Student: How can a nanobody grip a site where greasy side chains lie among charged ones and backbone groups that water already satisfies? The target is chorismate pyruvate-lyase from Mycobacteriaceae.

Target: MTECHLSDEDIRKLNRDLRILIATNGTLTRILNVLANDEIVVEIIKQQIQDAAPEMDGCDHSSIGRVLRRDIVLKGRRSGIPFVAAESFIAIDLLPAEIVASLLETHRPIGEVMAASCIETFKEEAKVWAGESPAWLALDRRRNLPPKVVGRQYRVIAEGRPVIIITEYFLRSVFEDNSREEPIRHQRSVGTSARSGRSICT

Starting nanobody: EVQLVESGGGLVQPGRSLTLSCAASGFTVSDSIMGWYRQAPGKQRELVAAIISGRTYYADSVKGRFTISRDNAKNSIYLQMNSLRPEDTALYYCAAWNGDGRSGPSYWGQGTQVTVSS

Computed backbone of the complex, before any changes:
Amino acid sequence: MTECHLSDEDIRKLNRDLRILIATNGTLTRILNVLANDEIVVEIIKQQIQDAAPEMDGCDHSSIGRVLRRDIVLKGRRSGIPFVAAESFIAIDLLPAEIVASLLETHRPIGEVMAASCIETFKEEAKVWAGESPAWLALDRRRNLPPKVVGRQYRVIAEGRPVIIITEYFLRSVFEDNSREEPIRHQRSVGTSARSGRSICT
Amino acid sequence: EVQLVESGGGLVQPGRSLTLSCAASGFTVSDSIMGWYRQAPGKQRELVAAIISGRTYYADSVKGRFTISRDNAKNSIYLQMNSLRPEDTALYYCAAWNGDGRSGPSYWGQGTQVTVSS
Repeated sequence: MTECHLSDEDIRKLNRDLRILIATNGTLTRILNVLANDEIVVEIIKQQIQDAAPEMDGCDHSSIGRVLRRDIVLKGRRSGIPFVAAESFIAIDLLPAEIVASLLETHRPIGEVMAASCIETFKEEAKVWAGESPAWLALDRRRNLPPKVVGRQYRVIAEGRPVIIITEYFLRSVFEDNSREEPIRHQRSVGTSARSGRSICT
Repeated sequence: EVQLVESGGGLVQPGRSLTLSCAASGFTVSDSIMGWYRQAPGKQRELVAAIISGRTYYADSVKGRFTISRDNAKNSIYLQMNSLRPEDTALYYCAAWNGDGRSGPSYWGQGTQVTVSS
């Protein structure tokens, strides 16, 4: 088991930048621009047309038809640092042809393409977990262990049907390294022992 | 091996019609997203028409004049071009998306020239 659901209490223990990113319903790239102090650009790793979306929490999505799978990395333009990976399943049988053509033609984030359309959408509450990066994310192509991530998955609903399933992987080391301004003072033990035996998803 | 082979280009007078054909091999057109691009001299390549899951897309410059269609039995797509204008003069490419991790089409034909001139 490399994935561990994060409760609201677990989320509060994440560093501030991750808490902000997980909590947003807004434009992820705009928030990342602020946090990274860099322009965030999209790198498309892979696009693939598939006959059906994968199951999510026991929900069969076969009724939405074929999907465009899109794997991307959001990285700093100047730094080249990969902050977030995202895996999307886009219902090409349900969305207007103009939207699908735009996604196939451009590197535009899905959120921008949808915002430019006349389609109203709703984002369902996200599932959040801690785990390791997906296998398709080969940031270190050597035989090193995959980076640890916080994952967030949700569906985008249009006209009562899921039209996009998005999984976002926030790379923990990048956010923890970039927020190295810890105010931690050296602690001195004065005859006190504090024990915490609980397991923490990392 | 995927191949796209266009045919049907030529020289035509303004106002006339042409049909371009694209025969595909190495994949099934009914399962694919396919389209037609064109590139005029000195211009960037532009998508003019596409078939996406039985739905069609047309660039504004060709709407109402061009029609894209598919024949699954012949594993082919077509572009019917009516009311041709000199500005439709371009090299026309058949293209397909198979999702190989790139933006834009995965496969291209070699192109067929359409010239609209008096």

Tutor: It has to cover the greasy patches while giving buried polar groups new partners. All structures and binding effects here are computed predictions, not measurements. Numbering is sequential along each chain, and every replacement is in the binder.

Student: Binder S53 hydrogen-bonds to target R66 and D93, R55 bonds to target L95's backbone, and T56 grazes target A97. Is the binder improved by S to E at position 53, R to F at 55 and T to W at 56?

Tutor: It appears not; predicted binding worsens sharply, and no reliable pose emerges. Glutamate may repel target D93, but any of the three could be responsible.

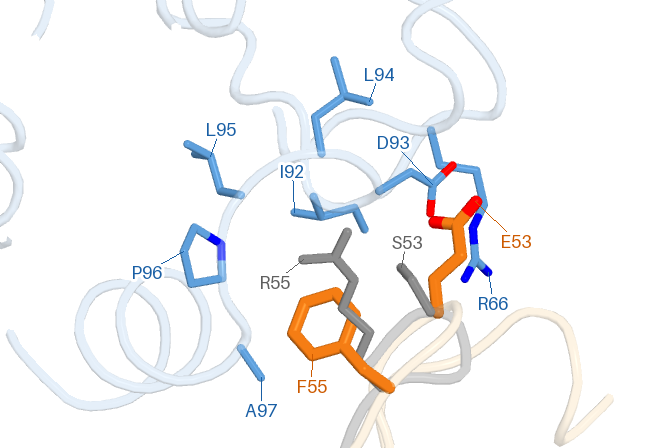
R to F at 55 and S to E at 53, overlaid on the earlier pose near target R66, D93 and L95, with old side chains gray, new ones orange and target residues blue. In every panel, a dashed line is a polar contact in that particular model; the text goes by what most predictions agree on, which may be fewer bonds.

Student: Binder G99 brushes target Q47 and Q48. Does G to Y at position 99, again with S to E at 53, make a better or worse binder?

Tutor: A far worse one, by prediction, with no dependable placement. The shared glutamate is suspect, though tyrosine may also hurt.

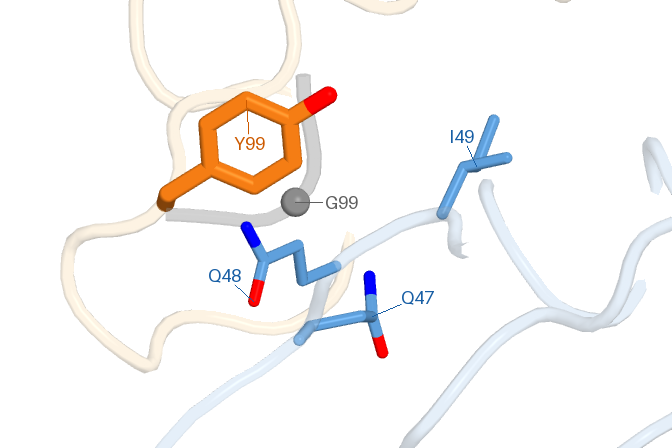
G to Y at 99, near target Q47, Q48 and I49.

Student: Binder I52 rests on target A97, V100 and A101, and W97 on target L104. I to W at position 52 and W to Y at 97: keep or toss?

Tutor: Keep; predicted binding improves, making this the best design so far. W52 touches target I92, A97 and V100 and bonds to I92's backbone. Y97 retains target L104 and hydrogen-bonds to E105, while binder R55 gains target D93's backbone. The added hydrogen bonds may explain the gain.

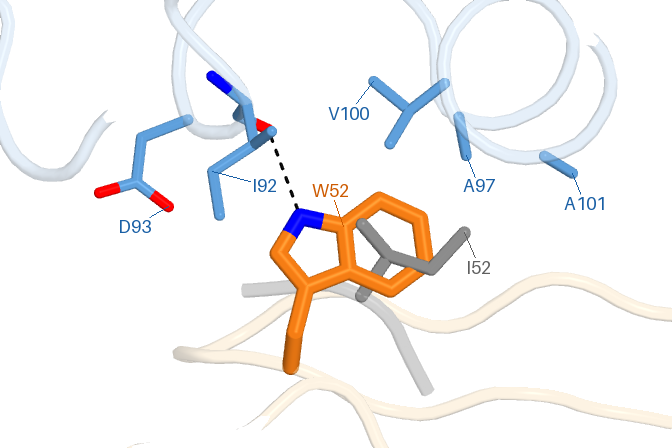
I to W at 52, near target I92, A97 and V100.

Student: Binder Y97 now holds target L104 and E105, while G101 skims the target strand from I44 to Q47. Do Y to R at position 97 and G to P at 101 help?

Tutor: Apparently not; modelled binding falls steeply, leaving the pose uncertain. Arginine may cover leucine poorly, or proline may distort the loop.

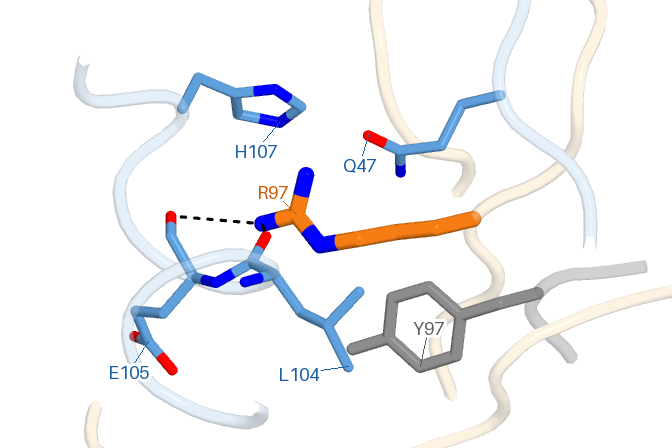
Y to R at 97, near target L104 and E105.

Student: Binder I33 touches target I49, I92 and L104. Binder R55 bonds to the target backbone at I92, D93 and L95, and binder G104 pairs backbones with target L104. Better or worse with I to W at position 33, R to H at 55 and G to L at 104?

Tutor: Much worse, as computed, with no trustworthy pose. Added bulk may crowd the interface, and histidine lacks arginine's reach.

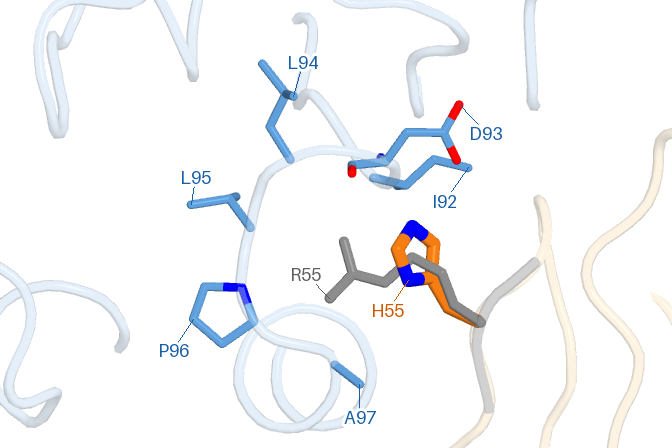
R to H at 55, overlaid on the earlier pose near target I92, D93 and L95.

Student: Binder S53 bonds to target R66 and D93, beside R55's backbone contacts. S to G at position 53 and R to P at 55: keep or toss?

Tutor: Toss; expected binding worsens, and the placement is unclear. Both replacements remove side-chain hydrogen-bond donors, a plausible cause.

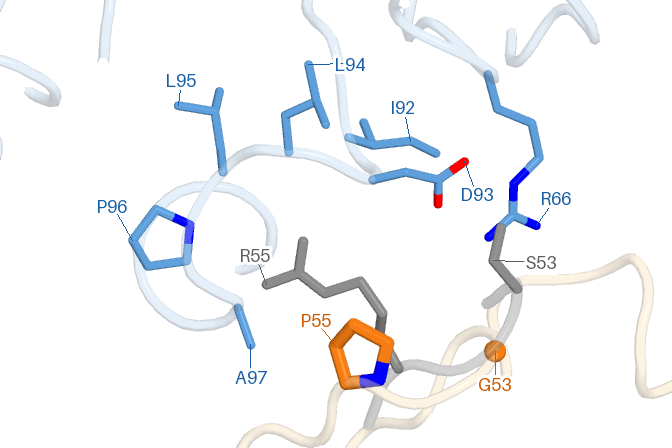
R to P at 55 and S to G at 53, near target R66, D93 and L95.

Student: Binder Y57 lies against target A97, E98 and A101, next to the loop R55 holds. Is the binder improved by R to I at position 55 and Y to L at 57?

Tutor: It appears not; predicted binding drops greatly, without a settled pose. Isoleucine's side chain cannot bond to backbone carbonyls, and leucine may cover the helix less well.

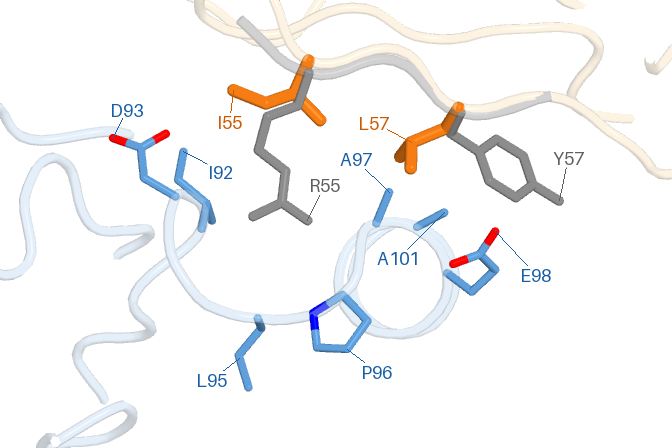
R to I at 55 and Y to L at 57, overlaid on the earlier pose near target D93, L95 and E98.

Student: Binder W52 contacts target I92, A97 and V100, and S103 touches and bonds to target H107. Better or worse with W to I at position 52 and S to D at 103?

Tutor: Worse, by prediction. I52 regains its original contacts, but the bonds from binder 52 and 55 to the backbones of target I92 and D93, respectively, disappear. Binder D103 still holds H107. Partly burying its charge may cost something, though the contacts leave the cause open.

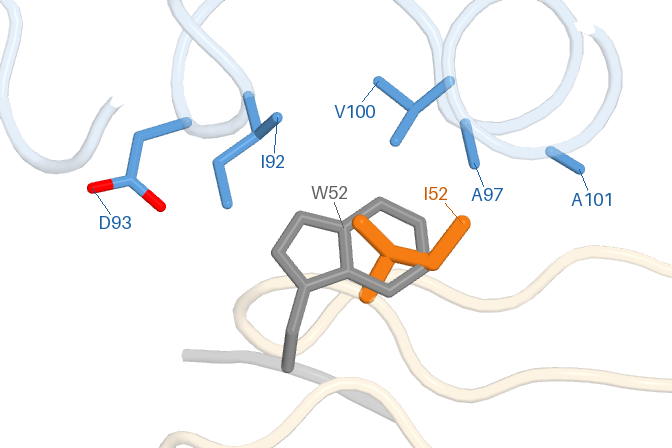
W to I at 52, near target I92, A97, V100 and A101.

Student: Binder S53 bonds to target R66 and D93, and Y97 to target E105. S to T at position 53 and Y to I at 97: keep or toss?

Tutor: Either; predicted binding is comparable, so the best design so far stands. T53 keeps both bonds, presumably through its hydroxyl. I97 touches target Q47 and L104, and binder L47 reaches target A101, perhaps offsetting the bonds to E105 lost from binder 37 and 97.

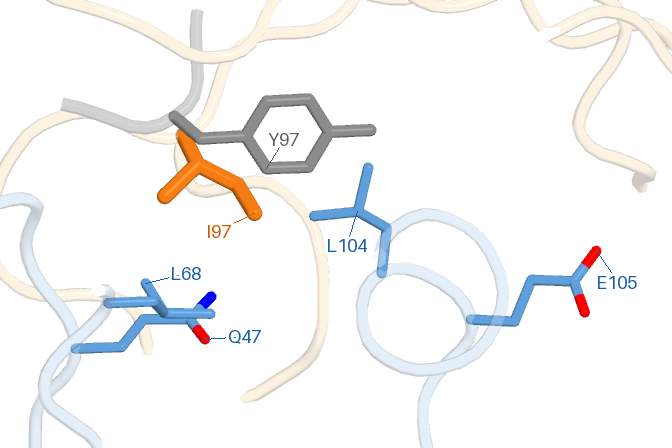
Y to I at 97, near target Q47, L104 and E105.

Student: Binder I33 and W52 both touch target I92, and D100 leans on target K46. Do I to V at position 33, W to I at 52 and D to E at 100 help?

Tutor: Apparently not; computed binding hardly moves, and none is carried forward. E100 touches target Q48 and forms a salt bridge with K46. That may balance the losses, including binder V33 reaching only target I49 and Y97 losing its bond to target E105.

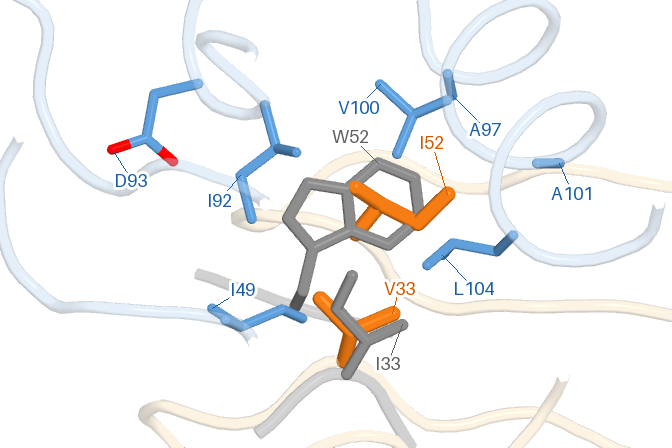
W to I at 52 and I to V at 33, near target I49, I92 and V100.

Student: Binder D31's backbone bonds to target R66, while I33 and Y97 share target L104. Better or worse with D to S at position 31, I to V at 33 and Y to F at 97?

Tutor: Neither; predicted binding stays comparable, and the step is set aside. S31 only grazes R66, and binder 37 and 97 stop bonding to target E105. V33 and F97 still cover L104, suggesting that this packing matters more than those bonds.

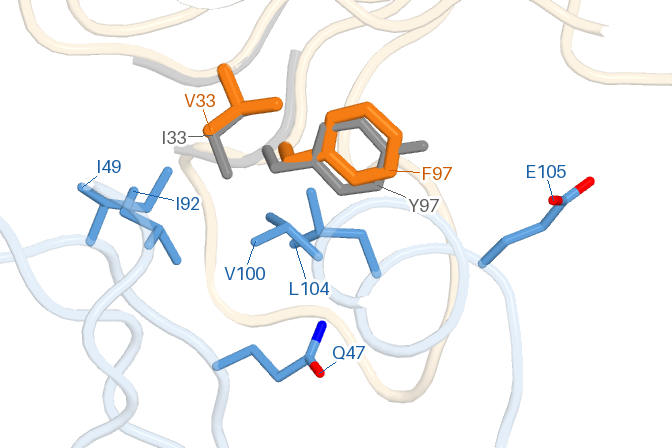
I to V at 33 and Y to F at 97, near target I49, L104 and E105.

Student: Binder W52 holds target I92, D100 touches target K46, and G101 only skims that strand. W to I at position 52, D to S at 100 and G to F at 101: keep or toss?

Tutor: Keep; predicted binding improves greatly, giving a new best design so far. F101 nestles against target Q47, I49, L68 and L104. Binder F101 and G99 pair backbones with target Q47 and I49, and R102 bonds to target I44's backbone. I52 returns to the helix, and S100 makes little contact. The ring probably fills a hydrophobic hollow and steadies the loop, although this step does not isolate it.

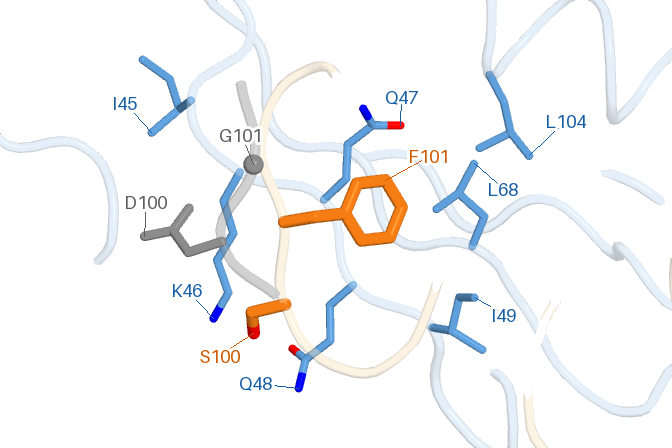
G to F at 101 and D to S at 100, near target Q47, I49, L68 and L104.

Student: Binder I33 now touches target I49 and L104, and I52 touches target A97, V100 and A101. Is the binder improved by I to L at position 33 and I to V at 52?

Tutor: It appears not; modelled binding worsens sharply. L33 trades target L104 for I92, V52 retains only target V100, and binder R55 loses its bond to I92. Even conservative replacements seem able to loosen a close fit.

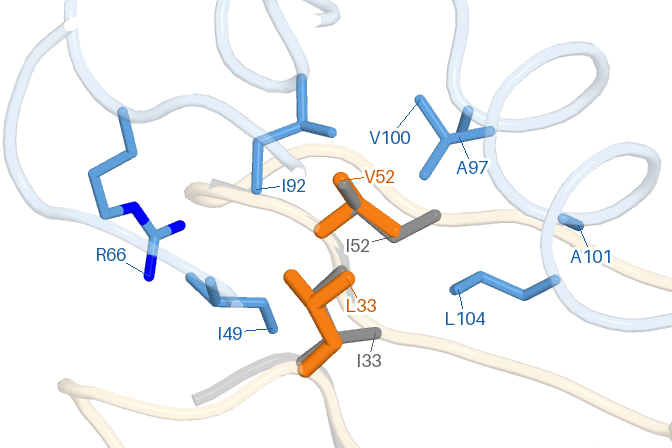
I to L at 33 and I to V at 52, near target I49, I92, V100 and L104.

Student: Binder D31 bonds to target R66, and F101 sits among target Q47, I49, L68 and L104. Better or worse with D to N at position 31 and F to G at 101?

Tutor: Far worse, by prediction. Both positions keep their backbone bonds, and binder S103 gains a bond to target H107, but the ring's packing vanishes, along with binder G99's bond to target I49. That points to the phenyl ring as an anchor.

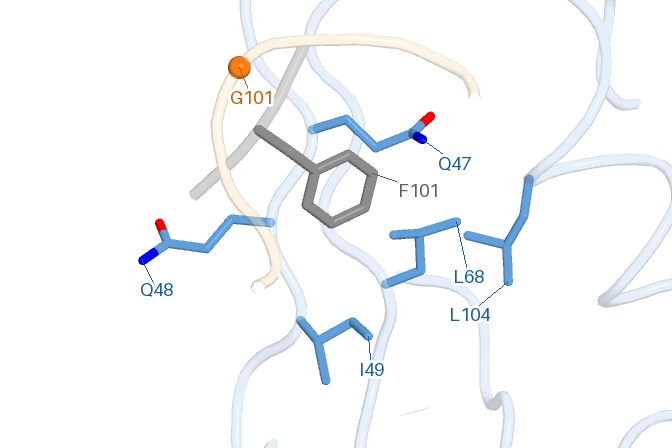
F to G at 101, near target Q47, I49, L68 and L104.

Student: Binder S30 brushes target R66, and G99 pairs backbones with target I49. S to Y at position 30 and G to Y at 99: keep or toss?

Tutor: Toss; expected binding falls steeply. Y30 finds no lasting contact, Y99 keeps the backbone bond, and binder S103 gains a bond to target H107. These contacts don't explain the loss; perhaps the loop needs glycine's flexibility.

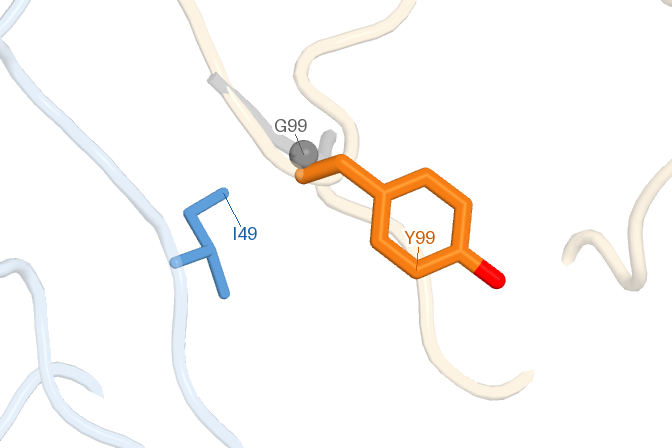
G to Y at 99, near target I49.

Student: Which design comes out best overall?

Tutor: The one carrying W to Y at position 97, D to S at 100 and G to F at 101, with isoleucine restored at 52. It is predicted to bind far better than the start, with moderate confidence in its interface.

Final design: EVQLVESGGGLVQPGRSLTLSCAASGFTVSDSIMGWYRQAPGKQRELVAAIISGRTYYADSVKGRFTISRDNAKNSIYLQMNSLRPEDTALYYCAAYNGSFRSGPSYWGQGTQVTVSS

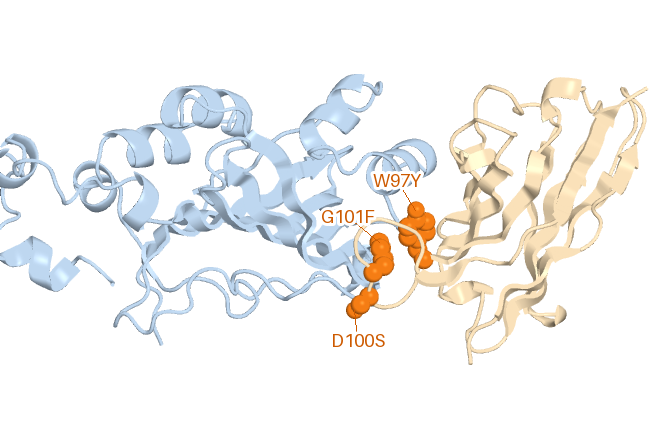
The final complex, with the target pale blue, the binder pale orange and side chains differing from the start as orange spheres.

Student: What does this target want from a binder?

Tutor: The predictions favor phenylalanine at binder 101 against target I49, L68 and L104, in a loop that pairs with the target strand and keeps G99. They favor isoleucines at binder 33 and 52, with Y57 along the helix, though V33 and W52 are accommodated before F101 arrives. Binder 97 suits a hydrophobic side chain over target L104, with tyrosine adding a bond to E105. The polar edge favors a small hydroxyl side chain at binder 53 for target R66 and D93, and arginine at 55 for the target loop's backbone.

They disfavor losing binder R55 or F101, glutamate at 53, tyrosine at 99, and leucine at 33 paired with valine at 52. Since every step combines replacements, each preference for a single residue remains an inference.